The nanobody covered a mostly helical surface of a CZB domain-containing protein, along with neighbouring loops.

Target sequence: MDKVDLDRQIKDAVGAHGCWKLQLKEAVATGKLPWSAEQISQDDQCTFGKWLVKLRQDPEIGDSPYFRAVAQAHSRFHQAAGHIATCVEKNRRDAAAELLSSGDFQKIADRLGKAIIDWRKSLH

Starting nanobody: QLQLVESGGGLVQAGGSLRLSCTASGSTVRMGWFRQGPGKEREFVAVIFMEGGTAYYVDSVKGRFTISRDNAKNTLYLQMNSLKSEDTAVYYCAAYTEGQPFEFYWGKGTRVTVSS

Here is the predicted structure of the unmutated complex.
């Protein structure tokens, strides 16, 4: 795997995913998001997700338990963000706020970050 | 496709001020600033949301930095006051577009060095 491409994809993924607690907090406060909950929940439409789908086709990468952990944590991240966005779309902003304040979304985000770090180390 | 061009970085003494600018080549829905200090990972600094103009800051810059946007010029600003040596970093403009919720664009960065 090209190290320069790996580093770029990881930095882009950190940027693209890292602000989502703040995105969802703003959505709870305003009742609005620029994207649908369905779009948010799809883990294979973002740049990182499309890249993971391509890498899965390579048996040396796709069979790695480290790669699988990243793919699963990434999918859970999209599912959690989409669930909170669904609550916003249905005018259940108190429920969405509770999901954010509980720490569960932050734990899911931290697991994705840890999985990416562990995967990066495994490729050394 | 979207291009982000930062400017306004430079060398400044602690306690001083700088204003960073970022011009976008097309429509954006959310814009913000990140920074990467020597030997550190890129970290969030500030974001401004188009709806309502709400801004959020990392705690270490609250009260010192102000993010703003001039929609007519398609330009994002970061006013940095009371600069400290720990603010030394390359500052990156970042933006989302309307198309996909995780599509994120970076500028090339502008270097800020705060000397003591």
């Amino acid at each position: 795997m090209d190290k320069v491409d790996l580093d770029r994809q990881i930095k882009d993924a950190v940027g693209a995913h890292g602000c989502w607690k703040l995105q969802l907090k703003e959505a709870v406060a305003t009742g609005k998001l620029p994207w649908s909950a369905e779009q948010i929940s799809q883990d294979d439409q973002c740049t990182f997700g499309k890249w993971l789908v391509k890498l899965r086709q390579d048996p040396e990468i796709g069979d790695s338990p480290y790669f699988r952990a990243v793919a699963q944590a990434h999918s859970r991240f999209h599912q959690a963000a989409g669930h909170i966005a669904t609550c916003v779309e249905k005018n259940r902003r108190d429920a969405a706020a509770e999901l954010l304040s509980s720490g569960d979304f932050q734990k899911i985000a931290d697991r994705l970050g840890k999985a990416i770090i562990d995967w990066r180390k495994s490729l050394h | 496709q979207l291009q982000l061009v930062e400017s306004g970085g430079g060398l400044v003494q602690a306690g001083g001020s700088l204003r960073l600018s970022c011009t976008a080549s097309g429509s954006t829905v959310r814009m913000g600033w990140f920074r990467q200090g020597p030997g550190k990972e890129r970290e969030f600094v500030a974001v401004i949301f188009m709806e309502g103009g709400t801004a959020y800051y990392v705690d270490s810059v609250k009260g010192r930095f102000t993010i703003s946007r001039d929609n007519a010029k398609n330009t994002l600003y970061l006013q940095m006051n009371s600069l400290k040596s720990e603010d030394t970093a390359v500052y990156y403009c970042a933006a989302y577009t309307e198309g996909q919720p995780f599509e994120f664009y970076w500028g090339k960065g502008t270097r800020v060095t705060v000397s003591s």

All structures and effects on binding described here were computed rather than measured. Each mutant was ranked against the reference, meaning the best design up to that point. Numbering runs sequentially along each chain, without an antibody scheme.

## Mutant 1: positions 96 and 101

The binder's swaps were tyrosine 96 to glutamine and proline 101 to leucine. Tyr96 had hydrogen-bonded to the target's Ala16 backbone and touched Trp35, while Pro101 lay against target Trp20, Trp35, Gln39 and Ile40. The pair badly hurt predicted binding and was dropped. No reliable pose emerged, and neither swap could be blamed alone.

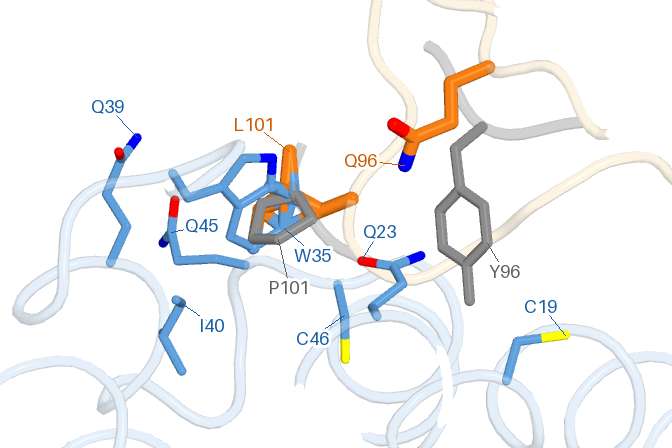
Tyrosine 96 to glutamine and proline 101 to leucine, with old side chains gray, new ones orange, and target residues, including Gln23, Trp35 and Ile40, blue. Here and below, any dashes link polar atoms that lie close in one sampled model; the text follows the consensus of the predictions, so the two can differ.

## Mutant 2: position 102

Phenylalanine 102 to tyrosine altered a ring surrounded by target Ala16, His17, Trp20, Ile40, Cys46, Phe77 and His78. The prediction flagged a large affinity loss, and the reference stood. The binder could not be placed with confidence, leaving the cause unclear.

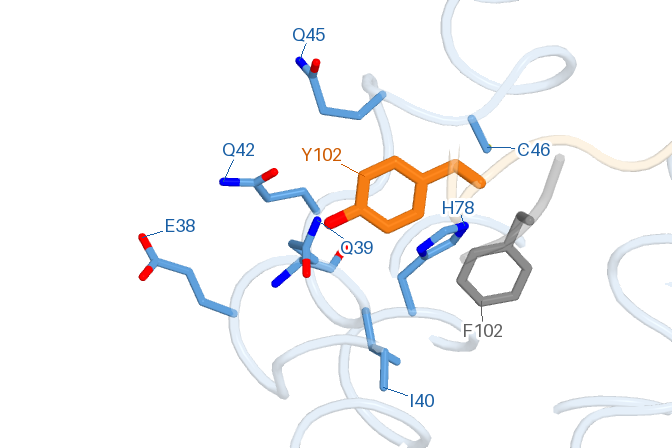
Phenylalanine 102 to tyrosine, laid onto the earlier design's pose, near target Ile40, Cys46 and His78.

## Mutant 3: position 51

Glutamate 51 to aspartate shortened a binder residue with no consistent target contact. Modelled with the target, this mutant seemed a far weaker binder and was discarded. Its pose was uncertain, and the contacts offered no explanation.

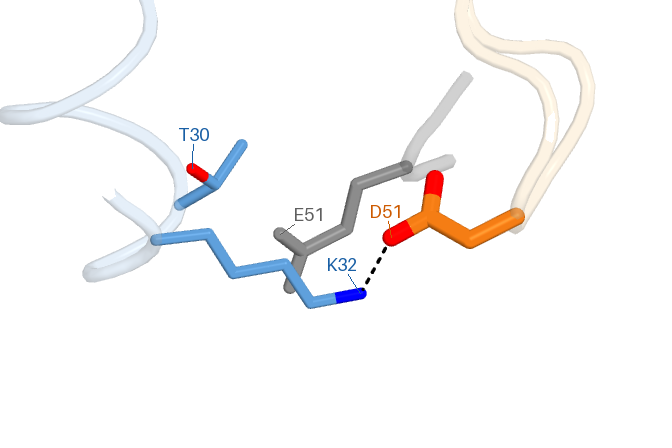
Glutamate 51 to aspartate, with target Thr30 and Lys32.

## Mutant 4: positions 30 and 103

Arginine 30 to serine came with glutamate 103 to aspartate. Arg30 had hydrogen-bonded to target Gln23 and touched Pro34, and Glu103 had hydrogen-bonded to target Thr47. Together the swaps helped predicted binding, and both entered the reference.

Ser30 kept the Gln23 bond, Asp103 had no stable partner, and binder Tyr96 gained contacts with target Cys19, Trp20 and Gln23. Shorter side chains may have let the surfaces settle closer, though neither swap was tested alone.

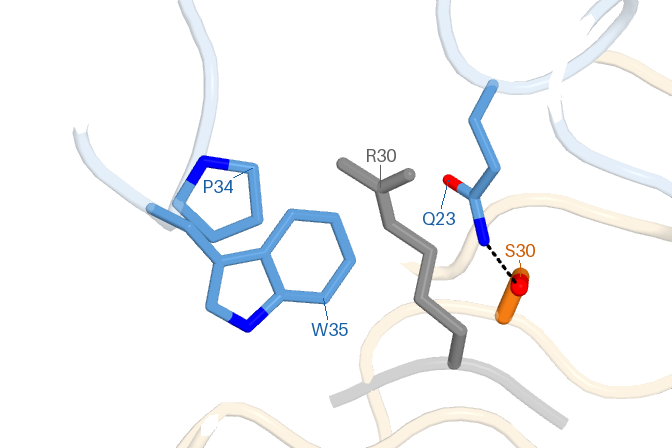
Arginine 30 to serine, with target Gln23, Pro34 and Trp35.

## Mutant 5: positions 102 and 104

This mutant combined phenylalanine 102 to serine with phenylalanine 104 to tyrosine. Phe102 had filled the target pocket around Trp20 and Phe77, and Phe104 had covered target Gly15 and Ala16. The calculation flagged a possible affinity loss, so neither was kept.

Ser102 hydrogen-bonded to target Trp20 but no longer reached Ile40, Phe77 or His78, while Tyr104 added target Cys19. The emptied pocket was a plausible cause.

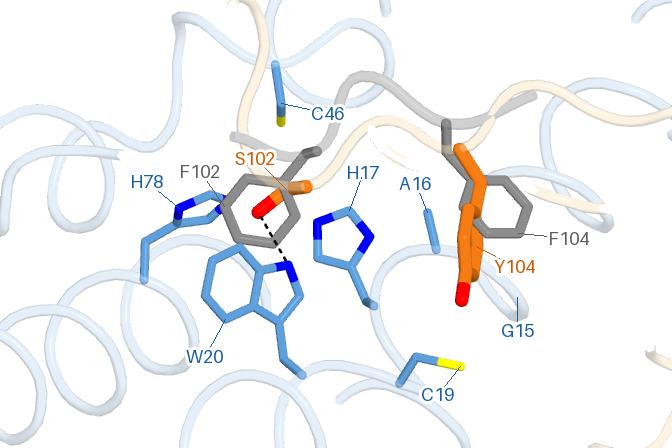
Phenylalanine 102 to serine and phenylalanine 104 to tyrosine, with target Gly15, His17, Cys19 and Trp20.

## Mutant 6: position 102

Phenylalanine 102 to asparagine replaced the same pocket-filling ring on its own. The modelled mutant appeared to bind more weakly and was set aside. Asn102 hydrogen-bonded to target Trp20 and touched Cys46 but lost the rest of the pocket. A polar bond probably could not repay the lost hydrophobic burial.

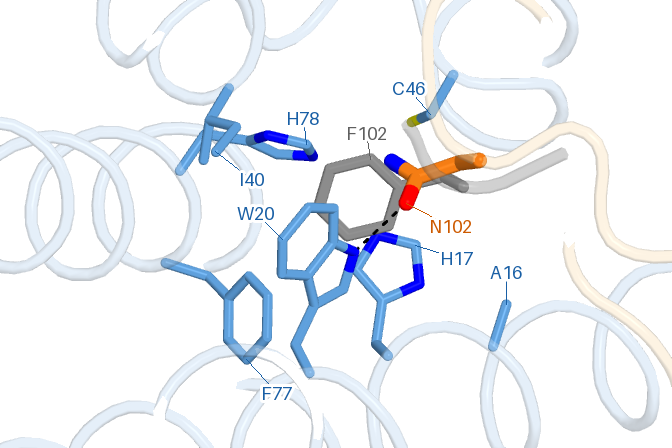
Phenylalanine 102 to asparagine, with target Trp20, Cys46 and Phe77.

## Mutant 7: position 52

Glycine 52 to serine added a side chain where the binder had made no lasting contact. When evaluated, it helped predicted binding and joined the reference.

Ser52 hydrogen-bonded to target Glu26, which lost its contact with binder Thr54 and its bond to binder Tyr56. A small hydroxyl donor suits a carboxylate, and this one may have been better placed.

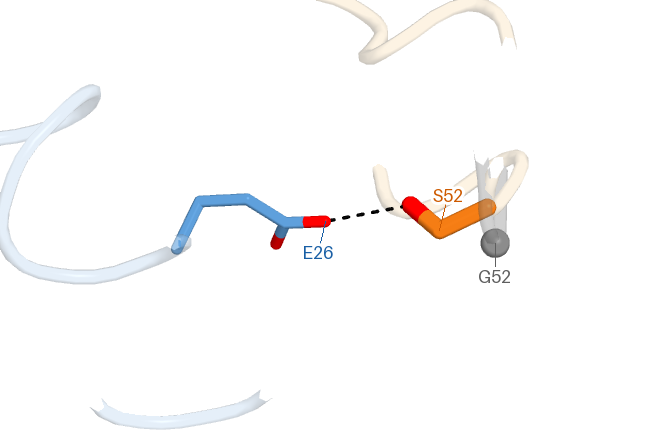
Glycine 52 to serine, with target Glu26.

## Mutant 8: positions 56 and 98

Tyrosine 56 to tryptophan accompanied glutamate 98 to lysine. Tyr56 had rested on target Leu22 and Lys25, and the Glu98 backbone had hydrogen-bonded to target Trp35. The prediction pointed to an affinity gain, and both were carried forward.

Those contacts persisted, and Lys98 also reached target Pro34. Either the broader ring or lysine's long carbon chain might have buried more surface.

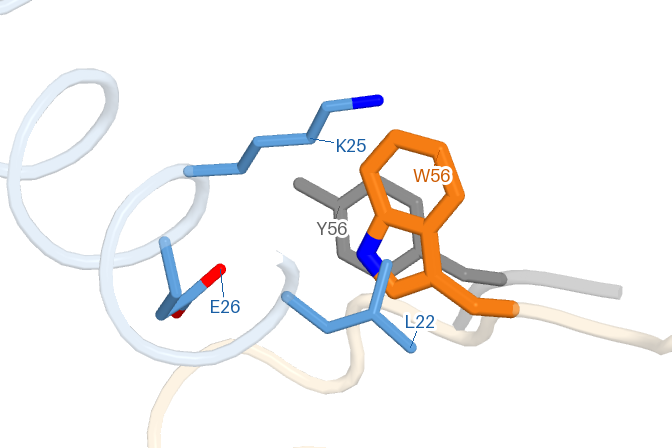
Tyrosine 56 to tryptophan, with target Leu22, Lys25 and Glu26.

## Mutant 9: position 101

Proline 101 to serine changed a residue that had nestled against target Trp20, Trp35 and Ile40, its backbone hydrogen-bonded to Trp20. In the model this looked a much weaker binder, and the reference stayed.

Ser101 only grazed target Gln45, Cys46, Thr47 and Lys50, and binder Phe102 shifted from target His17 and Phe77 toward Trp35 and Gln39. Proline restricts backbone motion, so its stiffness and nonpolar ring had probably helped seat the loop.

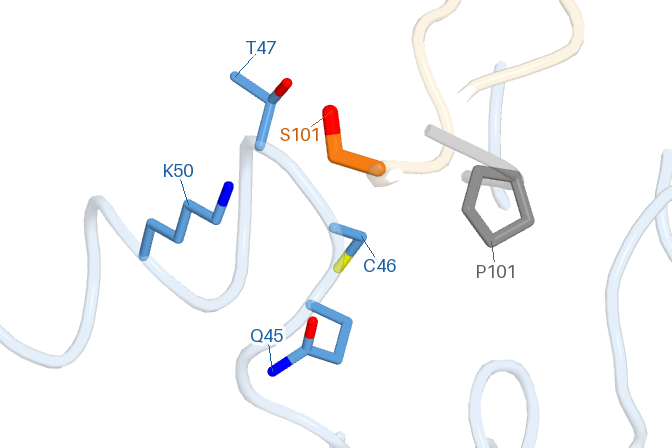
Proline 101 to serine, with the old binder laid onto the new pose, near target Gln45, Cys46, Thr47 and Lys50.

## Mutant 10: position 101

Proline 101 to leucine tested the same site beside the target's Trp20 and Trp35. This swap hurt computed binding and was not kept. Leu101 touched both tryptophans and target Gln39 but missed Ile40. A hydrophobic chain apparently replaced some of proline's packing without matching its shape or rigidity.

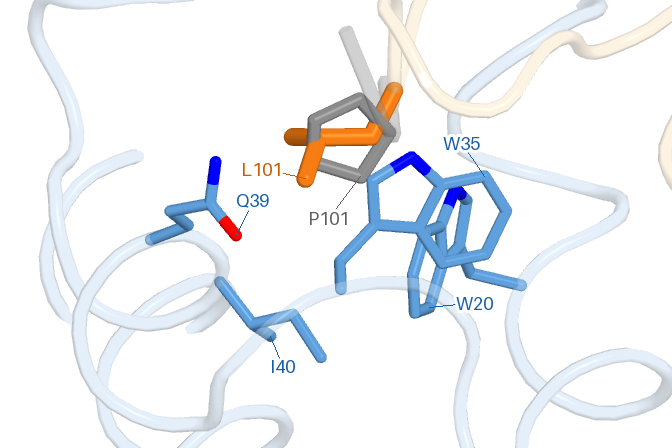
Proline 101 to leucine, with target Trp20, Trp35, Gln39 and Ile40.

## Mutant 11: positions 29 and 102

Valine 29 to leucine was paired with phenylalanine 102 to tyrosine. Val29 had touched target Pro34 and Trp35, and Phe102 had occupied its pocket. The calculation suggested little change in affinity, leaving the reference in place.

Both new residues kept those contacts, and Tyr102 added a hydrogen bond to the target's Ile40 backbone. Tyrosine had fared far worse in mutant 2, so tolerance for it seemed to depend on the surrounding binder sequence.

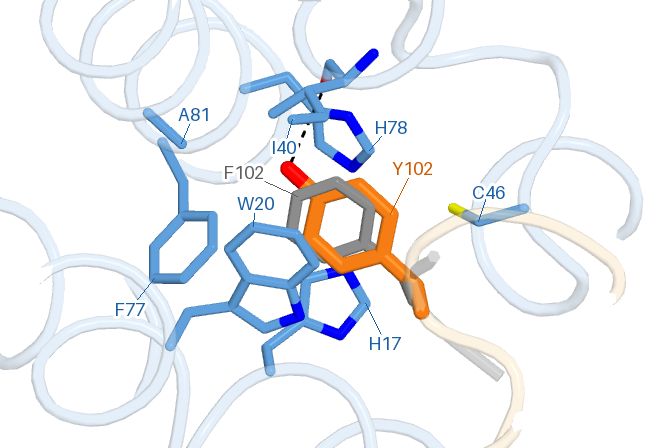
Phenylalanine 102 to tyrosine, with target Trp20, Ile40, Phe77 and His78.

## Mutant 12: positions 29 and 102

Valine 29 to tryptophan and phenylalanine 102 to asparagine changed the same two sites, at the target's Pro34 loop and in the pocket. The modelled complex suggested a weaker binder, and both were dropped.

Trp29 hydrogen-bonded to target Gln23 and touched Leu33 and Pro34, but left Trp35. Asn102 bonded to target His17 and Trp20 without reaching Ile40, Phe77 or His78. As in mutant 6, losing the ring probably contributed.

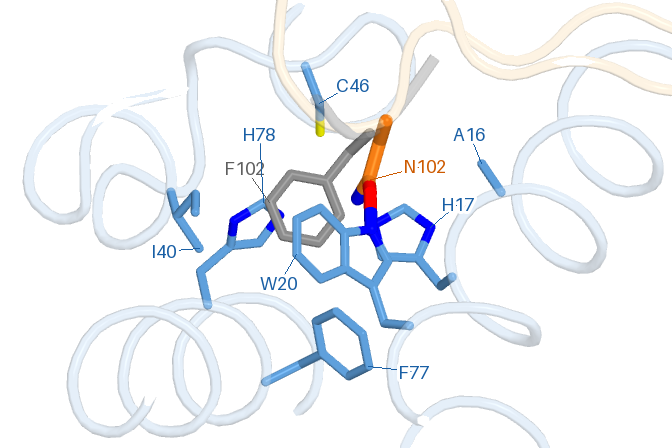
Phenylalanine 102 to asparagine, with target His17, Trp20, Ile40 and Phe77.

## Mutant 13: position 29

Valine 29 to isoleucine added one carbon to the side chain facing target Pro34 and Trp35. It neither helped nor hurt predicted binding appreciably, so valine stayed. Ile29 touched the same pair, suggesting that the extra carbon had little to offer.

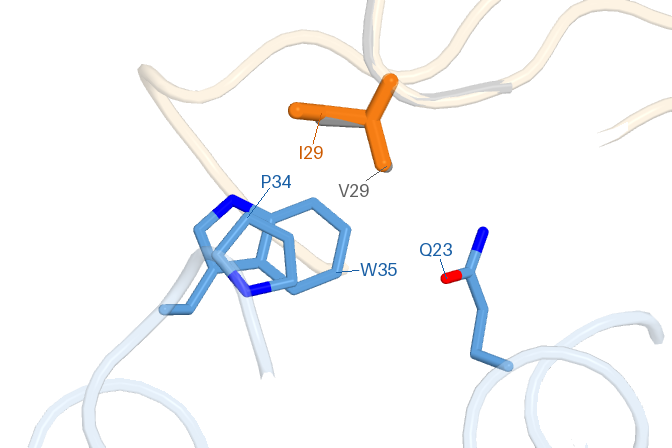
Valine 29 to isoleucine, with target Gln23, Pro34 and Trp35.

## Mutant 14: positions 30 and 52

Serine 30 to phenylalanine came with serine 52 to lysine. Ser30 by now only brushed target Gln23, while Ser52 hydrogen-bonded to target Glu26. The pair was flagged for a predicted affinity loss, and the serines remained.

Phe30 lay against target Cys19 and Gln23, but Lys52 scarcely reached Glu26 despite its opposite charge. Binder Phe34 and Phe44 lost contact with target Gly15 and Cys19, respectively. Added bulk, the missing bond or both may have been responsible.

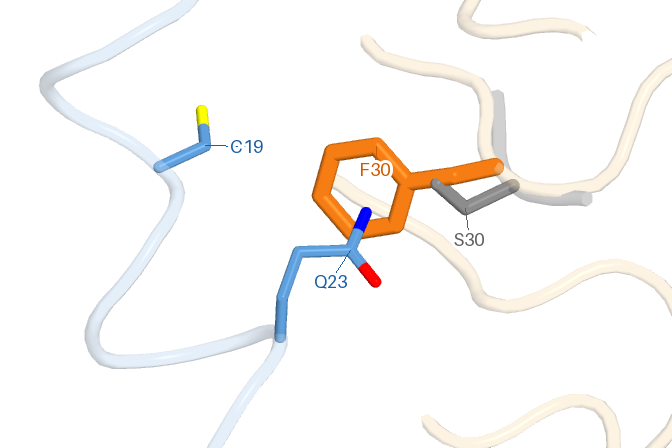
Serine 30 to phenylalanine, with target Cys19 and Gln23.

## Mutant 15: position 30

Serine 30 to histidine changed only the residue skimming target Gln23. As modelled, the mutant seemed to bind less well and was not retained.

His30 hydrogen-bonded to Gln23, but binder Tyr96 lost target Trp20 and binder Lys98 lost target Pro34. A larger residue here may have disturbed its neighbours, consistent with the arginine and phenylalanine comparisons.

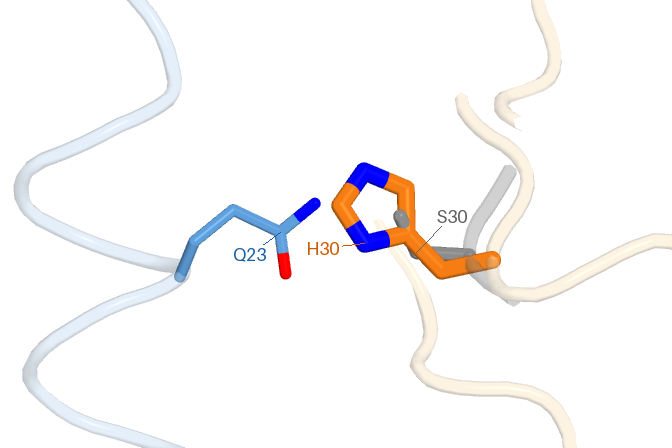
Serine 30 to histidine, with target Gln23.

## Mutant 16: position 96

Tyrosine 96 to aspartate replaced a residue that had touched target Ala16, Cys19, Trp20 and Trp35 and hydrogen-bonded to the Ala16 backbone. The swap helped predicted binding and entered the reference.

Asp96 kept Trp35 and hydrogen-bonded to target Gln23, while binder Arg42 gained a bond to the target's Lys11 backbone. A short hydrogen-bond acceptor may have fitted better than the ring. Glutamine in mutant 1 gave no clean comparison, since its companion swap was unfavourable alone in mutant 10.

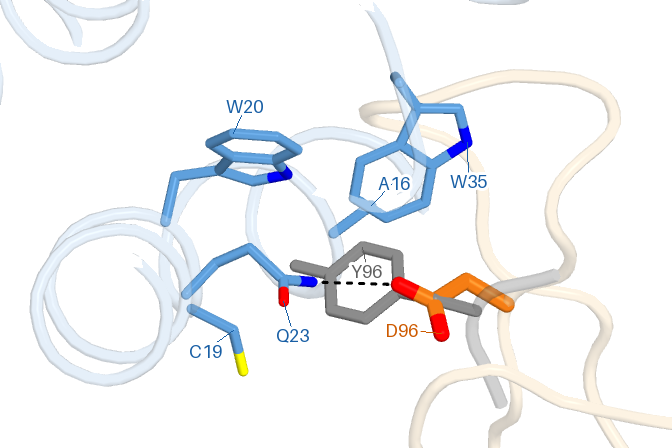
Tyrosine 96 to aspartate, with target Ala16, Trp20, Gln23 and Trp35.

## The final design and its interface

Mutant 16 was the best of the series, with predicted binding far better than the start. It carried arginine 30 to serine, glycine 52 to serine, tyrosine 56 to tryptophan, tyrosine 96 to aspartate, glutamate 98 to lysine and glutamate 103 to aspartate.

Final sequence: QLQLVESGGGLVQAGGSLRLSCTASGSTVSMGWFRQGPGKEREFVAVIFMESGTAWYVDSVKGRFTISRDNAKNTLYLQMNSLKSEDTAVYYCAADTKGQPFDFYWGKGTRVTVSS

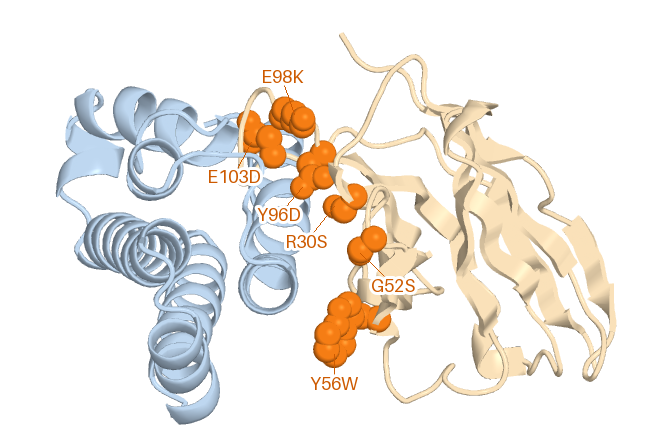
The whole final complex, with the target pale blue, the binder pale orange and side chains that differ from the start as orange spheres.

The final interface was modelled with confidence. Binder Phe34, Phe44, Phe49, Trp56, Phe104 and Trp106 formed an aromatic cover over the target's helical stretch from Asp12 to Glu26. The backbones of binder Thr97 and Lys98 hydrogen-bonded to target Trp35, and binder Asp103 now bonded to target Thr47. Binder Glu41 and Arg42 formed salt bridges with target Arg120 and Asp12, respectively.

Above all, the predictions favoured a binder with proline at 101 against target Trp20 and Trp35, and an aromatic ring at 102 in the adjoining pocket, where phenylalanine was more dependable than tyrosine. Around that core they favoured short polar side chains: serine at 30, serine at 52 for target Glu26, and aspartate at 96 for target Gln23. A modest aliphatic residue sufficed at 29, while Trp56 and Lys98 were supported only as a pair. They argued against replacing Pro101, putting small polar residues at 102, adding bulk at 30 or shortening Glu51, and a new hydrogen bond was generally a poor trade for the packing of the pocket.